Mutating an antibody against a Rhodohalobacter plasmid stabilization protein

The target was a plasmid stabilization protein from Rhodohalobacter: MASREVIWTKTAAKQRRFILKYWVEKTGSSDFSLSLLYESEERIDQLLSHPYSGQKADYPDTRVLSLGHFSIFYKIIKNNIVITAFWDNRQDPKKLIKELRKEE

The starting binder was this antibody Fv: VH: EVQLLESGGGLVQPGGSLRLTCATSGFSLSSAVLSWVRQAPGKGLEWVSSYWGHLLSAYYADSVKGRFTISRDNSKSTLSLHMNSLRAEDSALYFCAKTELRKGESPRFDSWGQGTLVTVSS VL: DIQMTQSPSTLSASVGDRVTITCRASQSISKHLAWYQQKPGKAPKLLIYTASNLQSGVPSRFSGSGSGTEFTLTISSLQPDDFATYYCQHMDIVSATFGQGTKVEIK

Structure prediction before any mutation:
Amino acid sequence: MASREVIWTKTAAKQRRFILKYWVEKTGSSDFSLSLLYESEERIDQLLSHPYSGQKADYPDTRVLSLGHFSIFYKIIKNNIVITAFWDNRQDPKKLIKELRKEE
Amino acid sequence: EVQLLESGGGLVQPGGSLRLTCATSGFSLSSAVLSWVRQAPGKGLEWVSSYWGHLLSAYYADSVKGRFTISRDNSKSTLSLHMNSLRAEDSALYFCAKTELRKGESPRFDSWGQGTLVTVSS
Amino acid sequence: DIQMTQSPSTLSASVGDRVTITCRASQSISKHLAWYQQKPGKAPKLLIYTASNLQSGVPSRFSGSGSGTEFTLTISSLQPDDFATYYCQHMDIVSATFGQGTKVEIK
């Protein structure tokens, strides 16, 4: 009945923005960042049809999509996809847990 | 069908302010990339500002940074350009343009409005 | 800070001529380049995106090529409707840049 939507938390949106901007500045080119933006949007859009396709994460009621060296964490709340983190897998896992707790 | 319609142009004194509005229809504004591009009389195209909906982020050309602010109102399907501290060199026809993002394709301005004229006269 | 330089700034041609316009980027932009046509008093019209992809509704006499720093727009047989100003353009997440334009005039 109600359509499913994708909702970005402020934390997850900031994390993706930081990563995209970082790689534009580091490489002097937007190629990697544009590719990452497109691929992340495509993978997240697939959740609209297959919301449980992400692997269960080691955090309550949270699932994860792998995207190269990055992970996209999400919850399903009232049939909506809520993106809770956009994470560089090379970072300290304890920092990830702190960020996920912020989104409850 | 995508439609973009600019308004709010006019004659202003140097140092003055204007608000341009781009009315949009035929696409979802919340995830769109929308831009302002200007063209001074007899001159080429100059990018002014973009709003990237996916990033909730605005970007500006160096020539307008700190003076211009872009904003979006999803409920009214509008994008606005708030222009302050206007200078003679800001005189131009201001276009609103849309970018559709697709995997494997370059970002580009695939839809344009007809423009609204801003004249900053000394 | 990517700069786009077009050449020539103006060219004179006759109907039926093959026309080539070049665009040079100050650093590699891969294939992230578009071409636009603009007639006086009108908004620009997208012709080519991703360096070589023809936009829907654009006549097949228009073609684009190039990658990295060097790009060309070619009109294989110039028609009366093709007398206009042409712009190359690069866009990324933080900015967009146009070439200075090439005016194609009747000889």

All structures and binding outcomes here were computed rather than measured. Residues are numbered sequentially along each chain, with H: and L: marking the antibody's heavy and light chains and no prefix for the target.

Given H:L55Y/H:L101V, the first mutant was expected to bind less well than the starting design, which served as the initial template. H:L55, in CDR-H2, had packed against R17 and L20 and made a backbone hydrogen bond to R17, while H:L101, in CDR-H3, had rested on Y38. The mutant could not be placed reliably on the target. Tyrosine may have been too bulky at one site, or valine too short at the other.

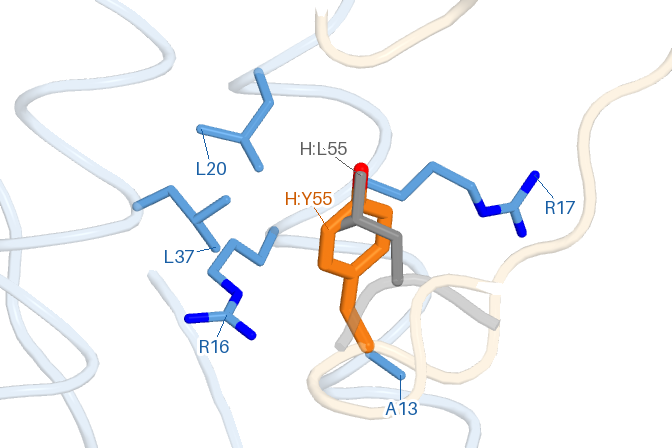
H:L55Y, with the old side chain in gray, the new one in orange, and target residues A13, R16, R17, L20 and L37 in blue. Each close-up shows one of several predicted models, with close polar atoms joined by dashes; the text follows the consensus of the predictions, so the two can differ.

Set against the template, H:L55A/H:K103V had inferior predicted binding. Alanine removed most of the side chain that had covered R17 and L20. Valine could not reproduce the salt bridge from H:K103 to E42, and offered less length to lay against Y38. Either loss could have mattered, but the new binding geometry was too uncertain to tell.

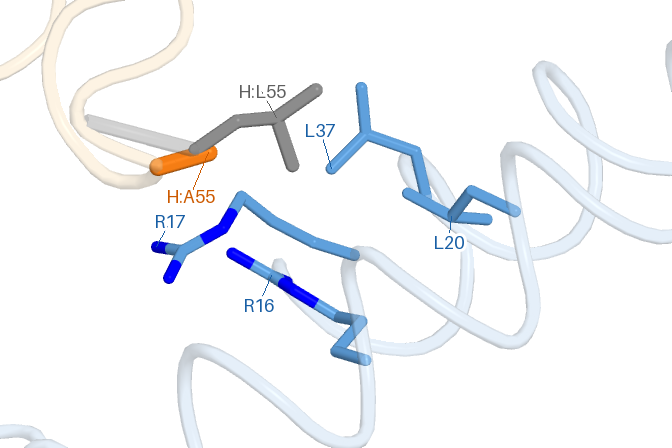
H:L55A laid onto the template's pose, with target residues R16, R17, L20 and L37.

The binder bearing H:R102Y/L:I93G was modelled as sticking less well than the template. H:R102 had only grazed Y38, whereas L:I93, in CDR-L3, had nestled among L20, S33 and L34. Glycine has no side chain to fill that largely hydrophobic patch, making it a plausible cause, though the mutations came together and gave no dependable complex.

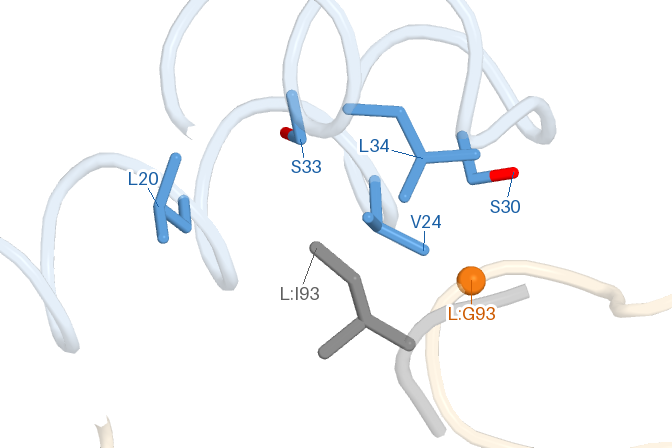
L:I93G laid onto the template's pose, with target residues L20, V24, S30, S33 and L34.

H:H54N/H:L56F rendered the binder stickier in the prediction, and this mutant became the template. Like the histidine before it, H:N54 made a backbone hydrogen bond to R16 and packed against E41, but it also hydrogen-bonded to E41, a natural partner for an amide. H:L56 had merely brushed R17, while the larger H:F56 reached W8 and A13, a nonpolar surface suited to an aromatic ring. Either or both could have supplied the gain.

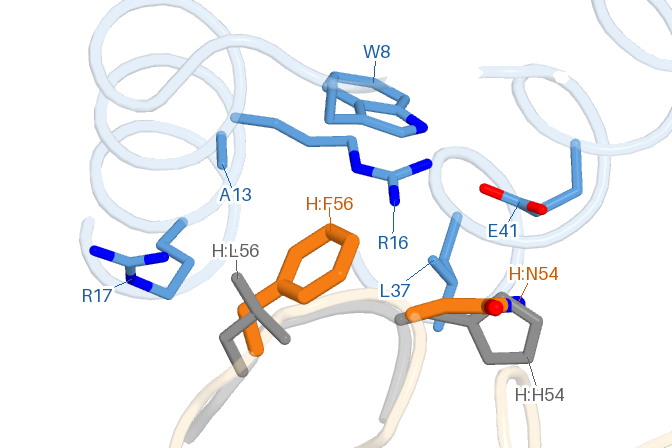
H:H54N/H:L56F with target residues W8, A13, R16, R17, L37 and E41.

With H:L55V/H:F56I, the binder was expected to fall far short of the new template. Smaller, beta-branched side chains replaced the leucine on R17 and L20 and the ring on W8 and A13, and no trustworthy placement emerged. Both replacements were hydrophobic, which suggests that this loop also needed a particular shape and reach.

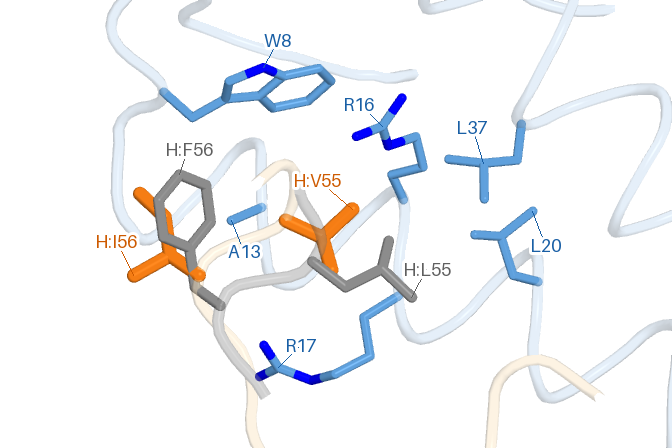
H:L55V/H:F56I with target residues W8, A13, R16, R17, L20 and L37.

Compared with the template, H:Y59D/L:D92E was computed to be the weaker binder. Both original residues were peripheral, with H:Y59 in light contact with R17 and L:D92 skimming V24 and S30. An aspartate near R17 might look attractive, but there was no reliable structure to show a salt bridge, and the faint original contacts did not explain the loss.

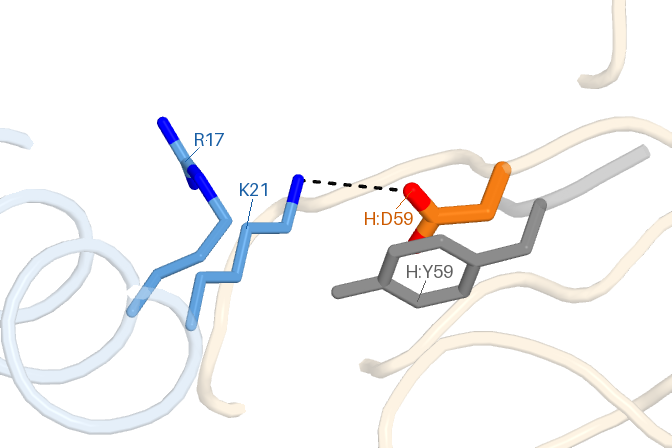
H:Y59D with target residues R17 and K21.

The mutant carrying H:S31T/H:F56D was predicted to hold the target less well than the template did. Neither serine nor threonine at H:31, in CDR-H1, made a lasting contact. H:D56 gained a backbone hydrogen bond to R17 but gave up the packing on W8 and A13, and neighboring H:L55 stopped packing against R17. The polar contact probably could not repay the lost nonpolar ones.

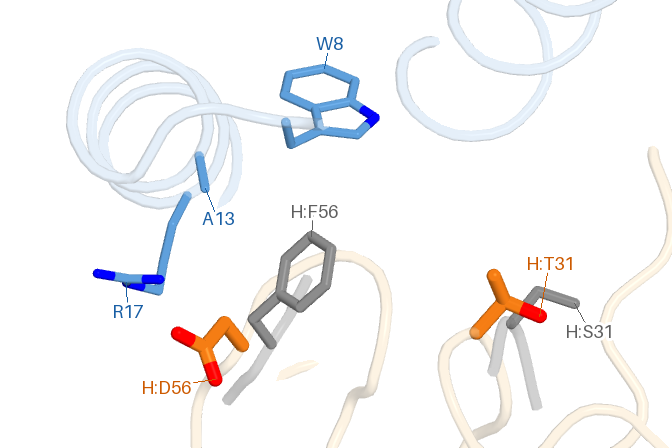
H:S31T/H:F56D with target residues W8, A13 and R17.

L:V94F made the modelled binder far stickier and was carried into the template. The valine in CDR-L3 had made no consistent contact, but phenylalanine reached K21 and V24 on a helical stretch of the target. Lysine has a long hydrocarbon stem that, together with a valine, can make a good seat for a ring. As the only mutation, L:V94F could take the credit.

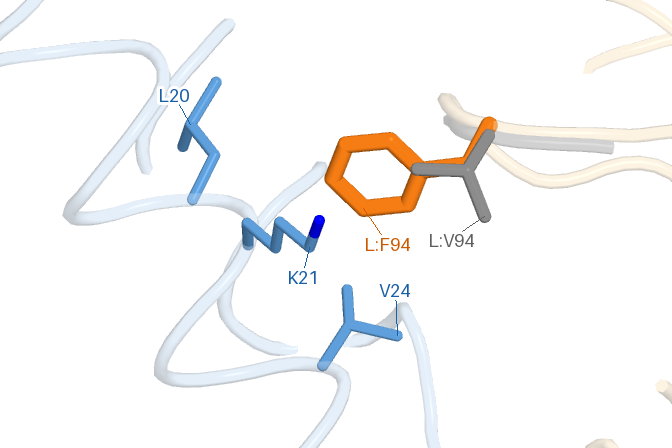
L:V94F with target residues L20, K21 and V24.

Given H:N54S/H:F56I, binding was expected to fall below the template's. H:I56 packed against W8, as the phenylalanine had, and also against A13. The shorter H:S54, however, lost the hydrogen bonds to R16 and E41 and made only glancing contact with them and with W8 and L37. That pointed toward H:54, although a cost from the isoleucine could not be excluded.

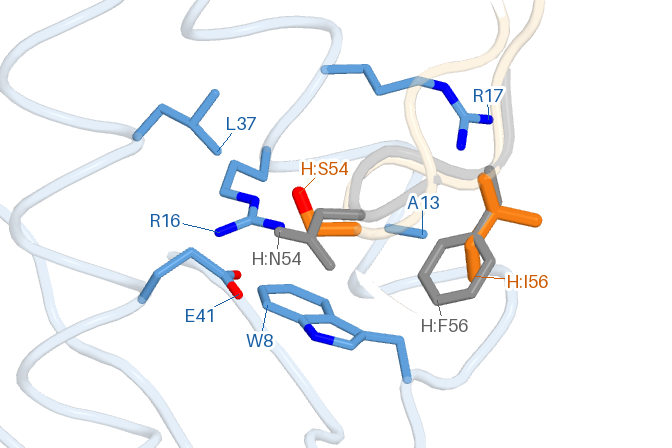
H:N54S/H:F56I with target residues W8, A13, R16, R17, L37 and E41.

When H:N54L/H:R102Y was set against the template, its predicted binding was far inferior. H:Y102 grazed Y38 just as the arginine had. H:L54, close to asparagine in size but nonpolar, lost the bonds to R16 and E41 and leaned on L37 as the antibody shifted. H:W52 came off L37, H:L55 lost its bond to R17, and H:F56 moved from W8 to R17. New packing of H:L101 on L34 and L:I93 on V24 apparently did not offset the disruption of CDR-H2.

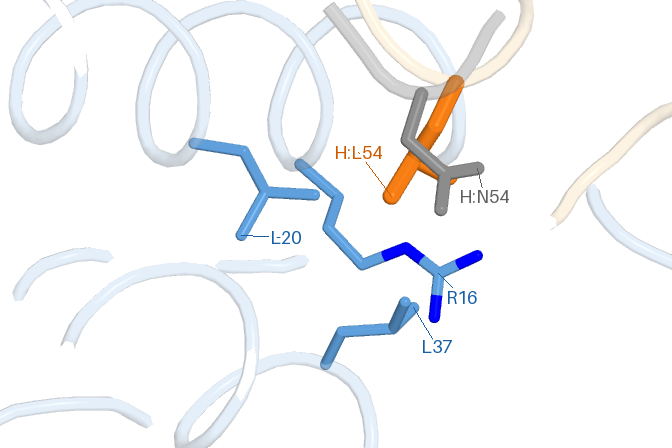
H:N54L, with the template laid onto the new pose, beside target residues R16, L20 and L37.

The binder bearing H:E105Q was predicted to stick about as well as the template, which stayed unchanged. Neither glutamate nor glutamine engaged the target from this CDR-H3 position, so the charge seemed to matter little.

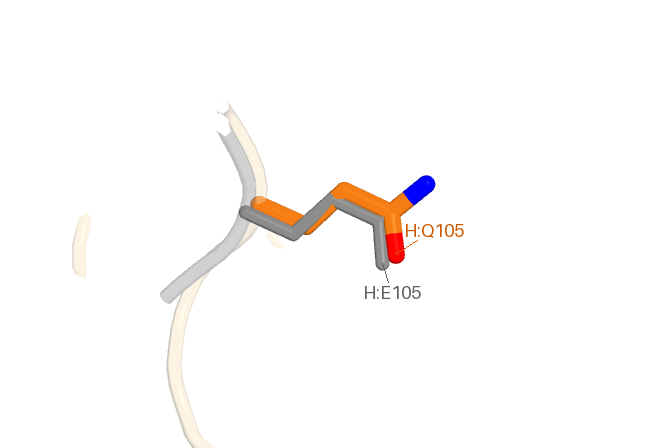
H:E105Q, with no target residue close enough to draw.

H:L34I/L:S95T left the computed binding about the same and was not kept. Both were conservative swaps, in CDR-H1 and CDR-L3 respectively, at positions with no stable target contact before or after.

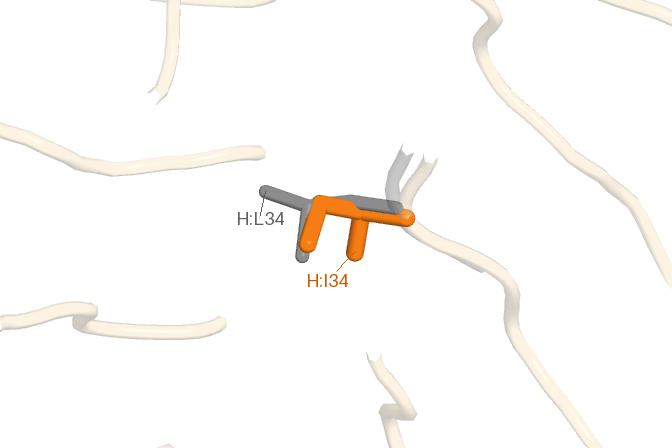
H:L34I, with no target residue in drawing range.

With H:S57A/H:R108P, the mutant was expected to roughly equal the template, and it was set aside. Alanine at H:57 brushed R17 as serine had, and H:108 had no persistent contact in either form. Elsewhere in CDR-H3, H:L101 gained packing on L37 while H:P107 lost it on L34, perhaps an even trade.

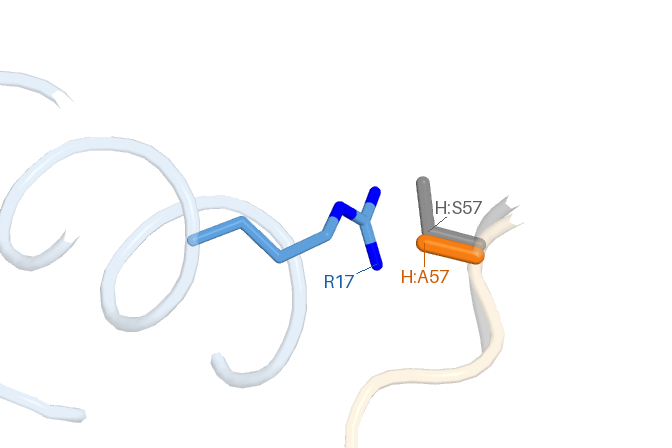
H:S57A with target residue R17.

Next to the template, H:L29F/H:E105Q was about indistinguishable in predicted binding and was not adopted. Neither position engaged the target before or after. H:W52 picked up packing against L34, without an evident benefit.

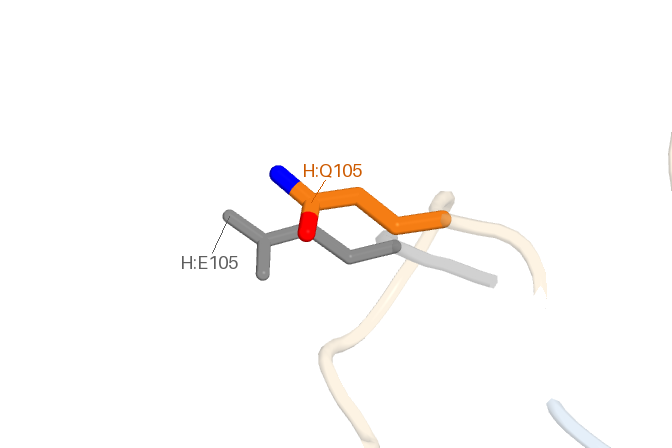
H:E105Q, with no target residue near enough to show.

The binder carrying H:L29F/H:L34I was predicted to stick better than the template and replaced it. Neither CDR-H1 position held a steady contact with the target, yet H:S57 now packed against R17, and L:F94 against L20. Each mutation had appeared in a neutral pair with a different partner. Together they may have adjusted the heavy domain's internal packing, and with it the seating of the loops.

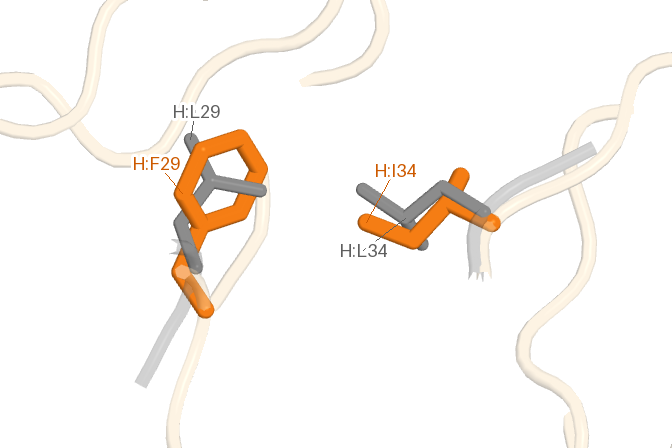
H:L29F/H:L34I, with no target residue close enough to draw.

H:S57A/H:T99G rendered the binder stickier in the model, and both mutations joined the template. H:A57 kept the serine's packing on R17, while H:99 made no lasting contact as threonine or glycine. H:L101 gained L37 and H:P107 lost its packing on L34, but the same exchange had accompanied the neutral H:S57A/H:R108P, so the contacts did not explain the gain. Glycine may have let the base of CDR-H3 settle differently, though it was never tested alone.

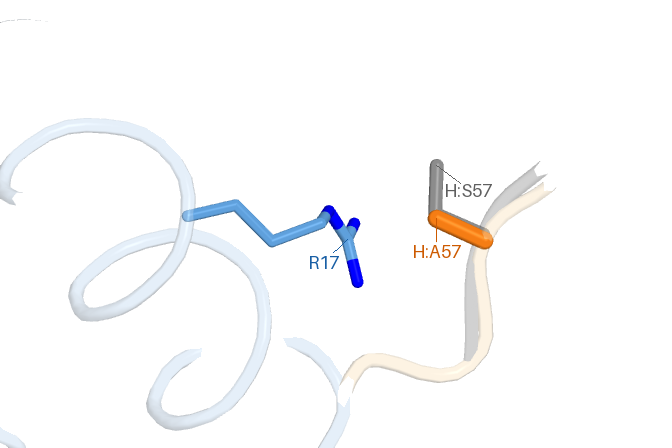
H:S57A beside target residue R17.

Given H:P107I, the mutant was expected to bind about as well as the template, so the proline stayed. By then it only skimmed L34, and isoleucine found no regular contact, so there was probably little to lose.

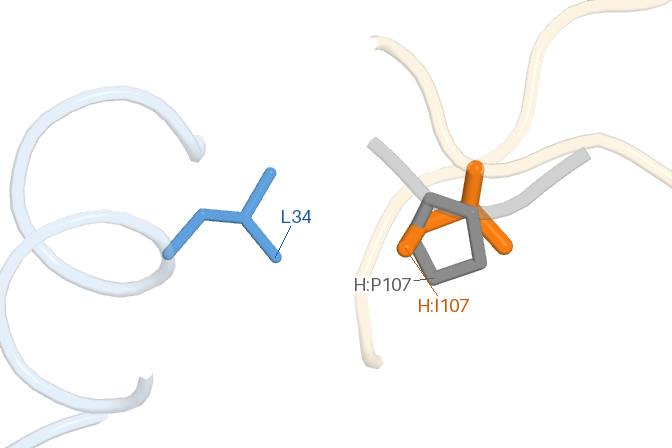
H:P107I with target residue L34.

The best design overall carried H:L29F/H:L34I/H:H54N/H:L56F/H:S57A/H:T99G/L:V94F. It had a confidently modelled interface and was predicted to bind far better than the starting antibody.

Its sequence was: VH: EVQLLESGGGLVQPGGSLRLTCATSGFSFSSAVISWVRQAPGKGLEWVSSYWGNLFAAYYADSVKGRFTISRDNSKSTLSLHMNSLRAEDSALYFCAKGELRKGESPRFDSWGQGTLVTVSS VL: DIQMTQSPSTLSASVGDRVTITCRASQSISKHLAWYQQKPGKAPKLLIYTASNLQSGVPSRFSGSGSGTEFTLTISSLQPDDFATYYCQHMDIFSATFGQGTKVEIK

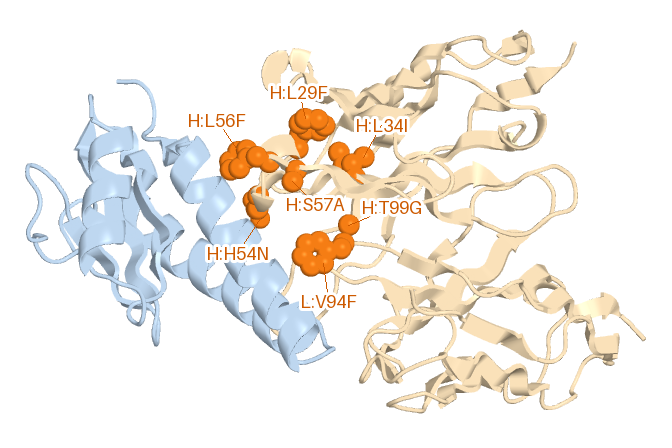
The whole final complex, with the target in pale blue, the binder in pale orange, and side chains that differ from the start as orange spheres.

The predictions favored a binder that covered the target's helical face with well-fitted nonpolar side chains and a few hydrogen bonds. CDR-H2 carried much of the interface, with H:W52 on L34 and L37, H:L55 on R17, L20 and L37, an aromatic H:F56 on W8, and a small H:A57 on R17. Backbone hydrogen bonds tied H:N54 to R16 and H:L55 to R17. Asparagine was the favored residue beside E41, although their hydrogen bond did not persist in the final model.

In CDR-H3, the long side chains of H:L101 and H:K103 lay against Y38, with the leucine also reaching L37. The light chain supplied a polar H:bond partner for D31 in L:H32, a hydrophobic L:I93 against L20, S33 and L34, and the clearest single improvement, an aromatic L:F94 across L20, K21 and V24. Combinations involving H:F29, H:I34 and H:G99 appeared to help from outside the contact surface.

The predictions disfavored mutants that put serine or leucine at H:54, changed the size of H:L55, replaced the H:F56 ring with isoleucine or aspartate, or trimmed H:L101, H:K103 or L:I93, as well as the acidic pair H:Y59D/L:D92E. All of those mutations were tried in pairs, so they are cautions rather than verdicts on single residues.